The target was the extradiol ring-cleavage dioxygenase LigAB LigA subunit domain-containing protein from Gammaproteobacteria.

Target sequence: MSTLSQFINDLATNLKLQQDFLDDPAATMQSYGLQSHEIDAVLAGDKVKVEQLTGHAVLPVTFIFPAK

Starting nanobody, numbered sequentially rather than by an antibody scheme: EVQLVESGGGVVQPGGSLRLSCAASGFTFSKYPMSWVRQAPGKGPEWVSWISMNSDLTFYADSVKGRFTISRDNSKNTLYLQMNSLRPEDTALYYCATDRRRSRYLSSSSQGTLVTVSS

Modelled complex:
Amino acid sequence: MSTLSQFINDLATNLKLQQDFLDDPAATMQSYGLQSHEIDAVLAGDKVKVEQLTGHAVLPVTFIFPAK
Amino acid sequence: EVQLVESGGGVVQPGGSLRLSCAASGFTFSKYPMSWVRQAPGKGPEWVSWISMNSDLTFYADSVKGRFTISRDNSKNTLYLQMNSLRPEDTALYYCATDRRRSRYLSSSSQGTLVTVSS
Repeated sequence: MSTLSQFINDLATNLKLQQDFLDDPAATMQSYGLQSHEIDAVLAGDKVKVEQLTGHAVLPVTFIFPAK
Repeated sequence: EVQLVESGGGVVQPGGSLRLSCAASGFTFSKYPMSWVRQAPGKGPEWVSWISMNSDLTFYADSVKGRFTISRDNSKNTLYLQMNSLRPEDTALYYCATDRRRSRYLSSSSQGTLVTVSS
């Protein structure tokens, strides 16, 4: 399980992490242990790269990819 | 210079729906992820949802997941929040925020739009 997958799972339910994410998403992801290329992919919405980094087989319940 | 103007709030019964809009100006909207935040009377701000620059990734607080949908139209510089199955605890002032960070982090430049859910 990648650090990005762990972050996405945690963000959906962790109120402290959500508050930190609201304040500064990039800094929050960096402090969580995400690499710069992972942070860039999330902020840009690079769905293909996020799916590659998280693995496609099972997605966290609260992680949502919008249609199209 | 940076302006965020929310609209679409109102009074609605439980189970109802509303669609909020946030018109953005004064910055390159498509280069910033966006959030919806709400503040109920007497409470602190609560993060609701977040959307990536290109709209392909969205995150939600567990309290609204499955009922709220964040979206954006970068050609119109507009952010949206579709709220379905509204509950009394969704009553709050809703406002949009940019995720841009500066040494003096900018709060929303608007007053928000009030959503009241009551019978």

Every structure and effect described here came from a computational prediction, and none was measured.

## D56W

The first mutant put a tryptophan in the binder's second antigen-binding loop, CDR2, where D56 only grazed target G45 and K47. It ranked far worse than the starting design. No reliable pose emerged, so there were no contacts to explain the loss, and the aspartate stayed.

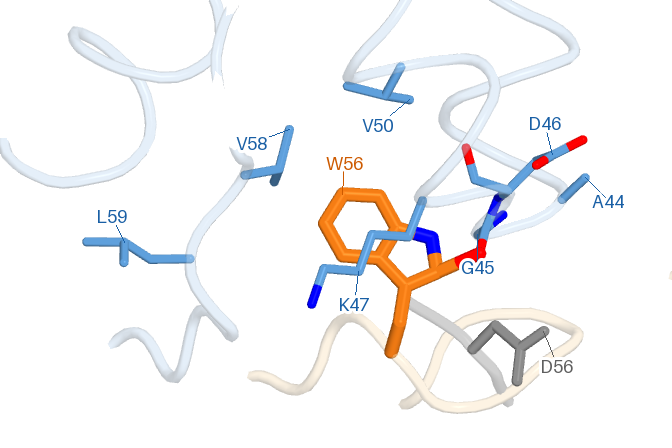
D56W near target G45, K47 and V50, with the old side chain in gray, the new one in orange and target residues in blue. Each close-up shows one of several predicted models, with close polar atoms joined by dashes; only those that persist from model to model count as bonds in the text.

## W50L + M53I

Binder W50 lay against target F21, V42 and L43, while M53 touched target L43 and A44 and shared a backbone hydrogen bond with L43. Replacing both with branched aliphatic residues was computed to be highly unfavorable. The complex could not be modelled with confidence. Lost hydrophobic coverage was a plausible cause, though this mutant could not separate the two changes.

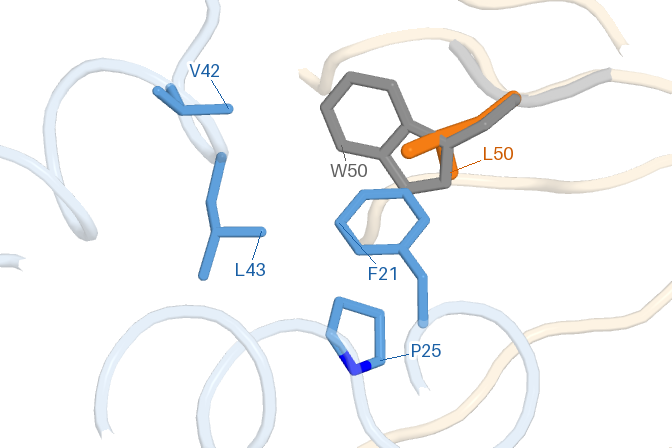
W50L, overlaid on the earlier design's pose, with target F21, V42 and L43.

## S55G

S55, also in the binder's CDR2, had no lasting contact with the target. With glycine there, the nanobody was a far better predicted binder and became the best design so far.

G55 made no steady contact either, but new backbone hydrogen bonds joined binder N54 to target A44 and binder R101 to target D23. Glycine allows backbone angles that other residues resist, so it may have let the loop settle into a better shape.

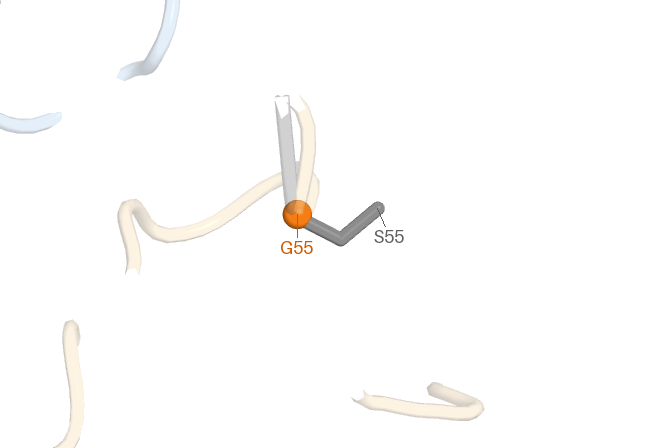
S55G, with no target residue close enough to be drawn.

## M53Q

This change put a polar amide in place of the binder methionine that rested on target L43 and A44. It was expected to hurt badly relative to the S55G design, and it left the binding pose uncertain. Glutamine is about as long as methionine, which suggested that this spot needed nonpolar character as well as reach.

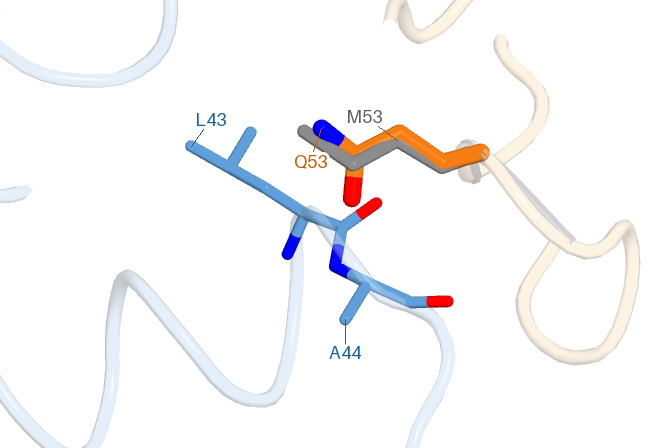
M53Q, overlaid on the earlier design's pose, beside target L43 and A44.

## W50L

Here leucine alone replaced the binder tryptophan that covered target F21, V42 and L43. The mutant ranked far worse than the best design so far.

L50 reached only F21, and the pose shifted. Despite some new contacts elsewhere, binder F59 left target L11, binder D62 left target A12, and binder R101 lost its bond to target D23. Leucine was probably too small to span the patch, and this change alone could have accounted for the earlier result with M53I.

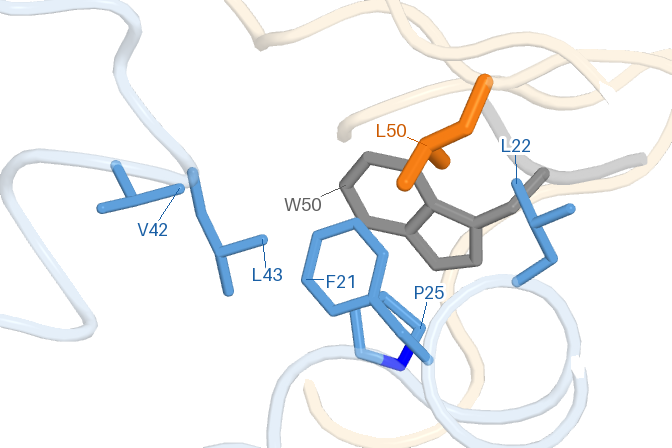
W50L among target F21, L22, V42 and L43.

## D99R

In the binder's CDR3 loop, D99 touched target P25 and held its negative charge close to target D24. Reversing that charge was computed to be favorable, and D99R joined S55G in the best design so far.

R99 formed a salt bridge with D24, so the likely gain was a repulsion turned into an attraction. Binder R101 gave up its own bridge to D24 and its bond to target D23, while the backbone of binder P45 gained a hydrogen bond to target Q19.

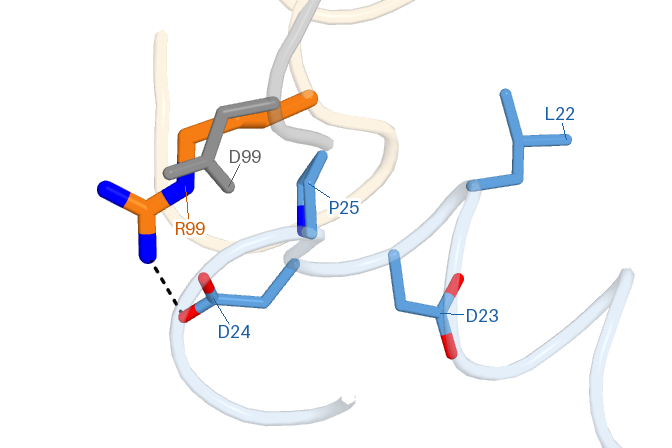
D99R next to target D23, D24 and P25.

## D56G + R100G

Two binder side chains were removed together: D56, which now leaned on target K47, and R100, which had no stable target contact. The mutant ranked about the same, and neither change was kept.

G56 only brushed target G45 and K47. Binder R101 picked up target A26, S36 and a salt bridge with D40, while binder P33 lost target L43. Neither removed side chain seemed essential, although gains and losses may have cancelled.

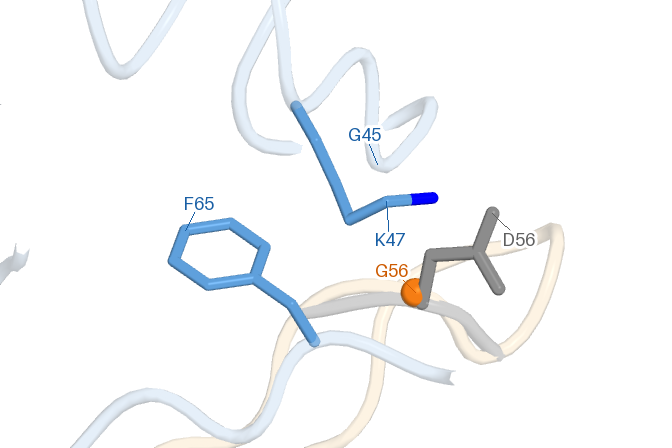
D56G with target G45, K47 and F65.

## N54F

Binder N54 hydrogen-bonded to the backbone of target A44 and G45, where a helix gives way to a loop. Phenylalanine in its place made a far poorer predicted binder, with no dependable pose. An asparagine amide can satisfy exposed backbone groups and a phenyl ring cannot, so lost hydrogen bonding and added bulk were both likely causes.

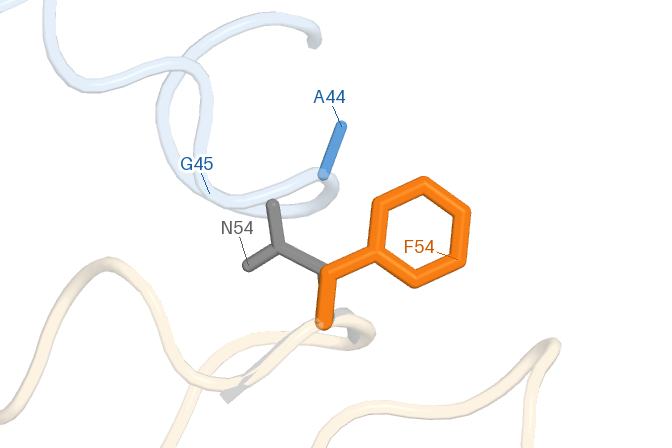
N54F, overlaid on the earlier design's pose, beside target A44 and G45.

## W50P + D56N

This pair changed binder W50, which sat on target F21, V42 and L43, and binder D56, which touched target K47. Together they were expected to hurt severely. The prediction did not settle on a trustworthy complex. Proline was the likelier culprit, since it removes the aromatic surface and can disrupt a beta strand, but neither change was tried alone.

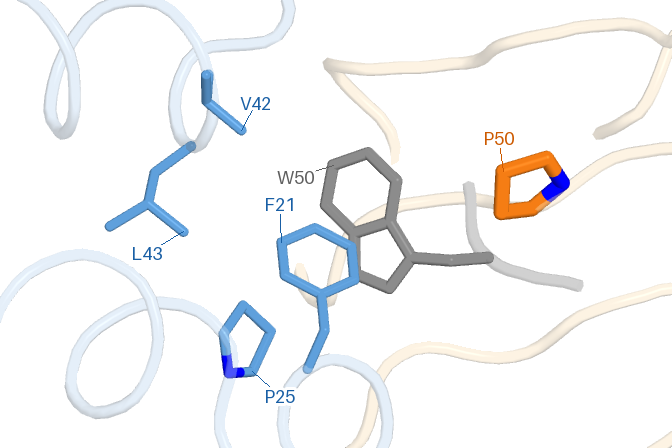
W50P facing target F21, P25, V42 and L43.

## L57F + Y105S

Binder L57 rested on target V42, whereas binder Y105 made no consistent contact. The double mutant ranked far below the best design so far.

F57 touched target V42, G45, K47 and V50, S105 stayed out of the interface, and binder P45 lost its hydrogen bond to target Q19. The ring may have fitted awkwardly, or losing the tyrosine may have affected the binder's own structure.

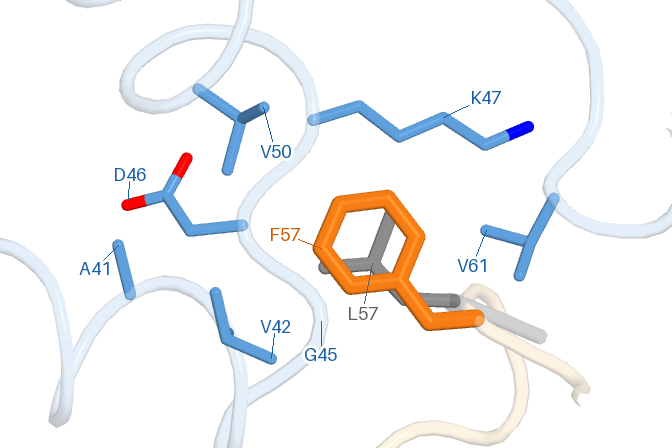
L57F among target V42, G45, K47 and V50.

## S52I

The binder's small S52 sat just within reach of target V42, L43, A44 and G45. Isoleucine there was computed to be strongly unfavorable, and no convincing pose was found. The serine probably occupied a tight space that could not take a bulkier, branched side chain. Light contact need not mean spare room.

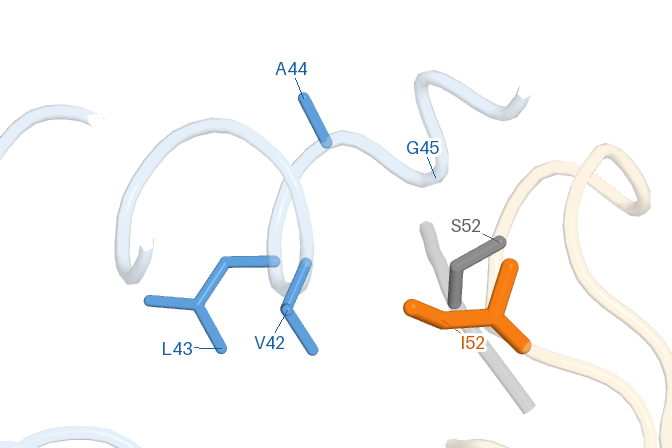
S52I beside target V42, L43, A44 and G45.

## R99G

Glycine replaced binder R99, the salt-bridge partner of target D24. The result was a poorer predicted binder. G99 merely skimmed target P25, and binder P33 lost target L43, although binder Y60 gained a contact with target I64. The drop suggested that arginine had contributed something beyond removing the original negative charge.

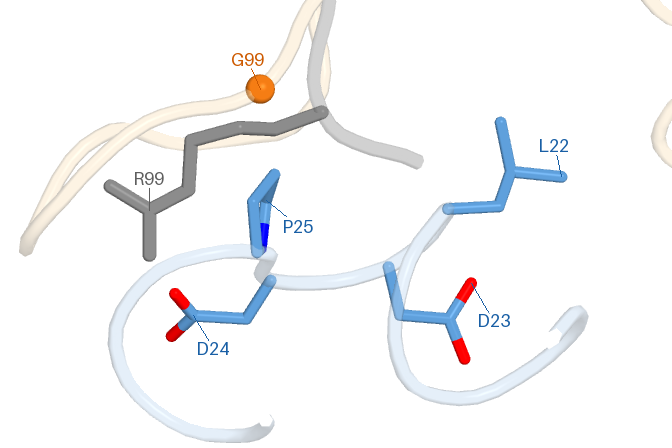
R99G near target D23, D24 and P25.

## R99Y

Tyrosine was next to replace the binder arginine paired with target D24. This mutant ranked worse, so R99 stayed. Y99 hydrogen-bonded to D24 and lay against both it and target P25, in a shifted pose. A neutral hydrogen bond apparently could not stand in for a positive charge beside this acidic stretch.

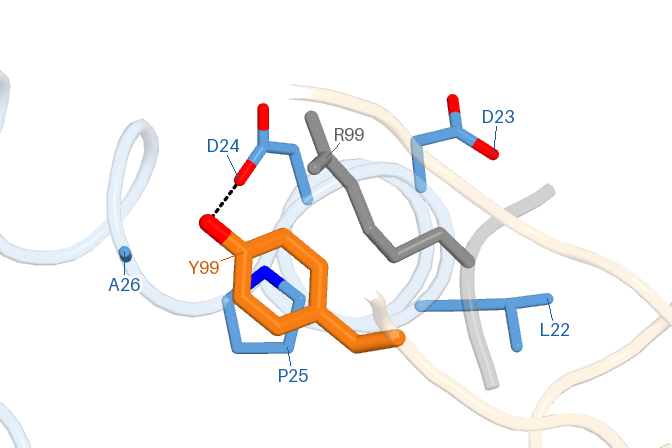
R99Y with target D23, D24, P25 and A26.

## L57I + F59E

Binder L57 touched target V42, and binder F59 nestled among target I8, L11, F21 and V42. Changing both was expected to hurt greatly, and the nanobody could no longer be placed with confidence. Burying a charged glutamate among nonpolar side chains is costly, which made F59E the main suspect, though L57I may have contributed.

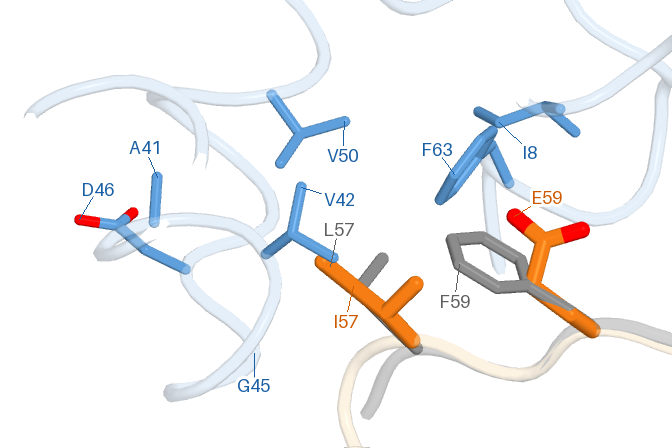
L57I + F59E, overlaid on the earlier design's pose, with target I8, V42, V50 and F63.

## L57F

This time phenylalanine replaced binder L57, the neighbor of target V42, with binder Y105 left intact. It gave a far poorer predicted binder, showing that L57F could cause a large drop without Y105S.

F57 again reached target V42, G45, K47 and V50, but the pose moved. Binder W47 lost target L11 and Q18, and binder P45 lost its bond to target Q19. The larger ring seemed to win local contacts at the expense of the wider fit.

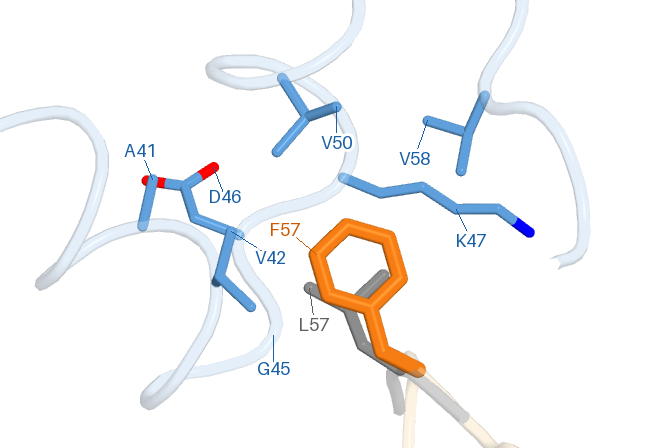
L57F against target V42, G45, K47 and V50.

## P33Y

P33, in the binder's CDR1 loop, sat against target L43. Tyrosine at this position was computed to be unfavorable. Y33 kept L43 and added target P25, but the binder shifted, perhaps because making room for the ring disturbed its seating.

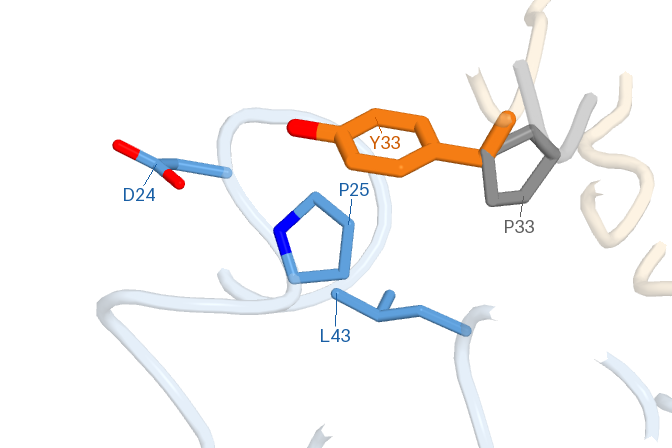
P33Y near target D24, P25 and L43.

## D56W + A97I

Binder D56 lay against target K47, and binder A97, at the base of CDR3, only just reached target L22. With both enlarged, the mutant ranked better than the best design so far, and both changes were kept.

W56 spread across target G45, K47, V50 and E51, while I97 made firmer contact with L22. Either could have helped by burying more surface. D56W alone had ranked far worse in the starting design, so its effect apparently depended on context. The neighboring G55 may have let the loop accommodate it, but D99R and A97I were also present, and no mutant separated these possibilities.

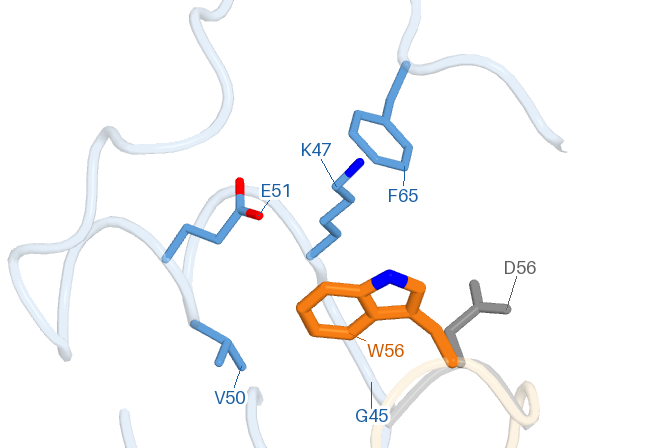
D56W with target G45, K47, V50 and E51.

## What the predictions favored

The best design overall carried S55G + D56W + A97I + D99R. It ranked far better than the start and had a confidently modelled interface.

Final sequence: EVQLVESGGGVVQPGGSLRLSCAASGFTFSKYPMSWVRQAPGKGPEWVSWISMNGWLTFYADSVKGRFTISRDNSKNTLYLQMNSLRPEDTALYYCITRRRRSRYLSSSSQGTLVTVSS

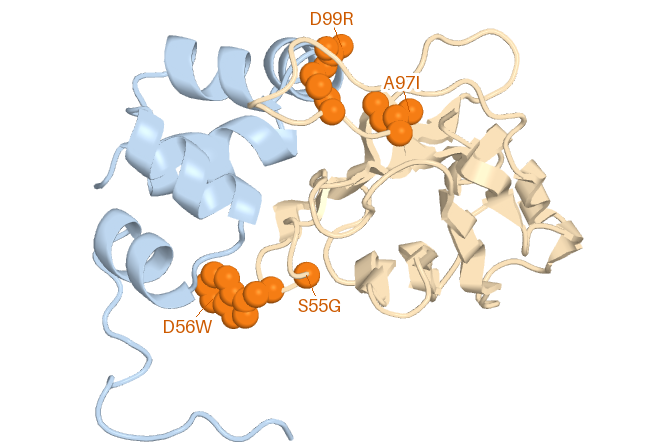
The whole final complex, with the target in pale blue, the binder in pale orange and side chains that differ from the start as orange spheres.

The predictions favored a hydrophobic core against the target's helices. Binder W47, W50 and F59 supplied aromatic cover for target I8, L11, F21, V42 and L43, flanked by nonpolar M53 and moderately sized L57. Binder W56 and I97, favorable as a pair, extended the packing around target V50 and L22.

Around that core, the preference was for a compact, adaptable CDR2 turn, with a small residue at binder position 52, glycine at 55, and asparagine at 54 to bond with the target backbone at A44 and G45. Positive charge suited the acidic surface: in the final model, binder R99 lay against target D24 and bonded to the D23 backbone, while binder R101 bridged to target D40.

The changes to avoid, by these predictions, were shrinking binder W50, making position 53 or probably 59 polar, giving up the positive charge at 99, and adding bulk at 33, 52, 54 or 57, even where a larger side chain touched more of the target.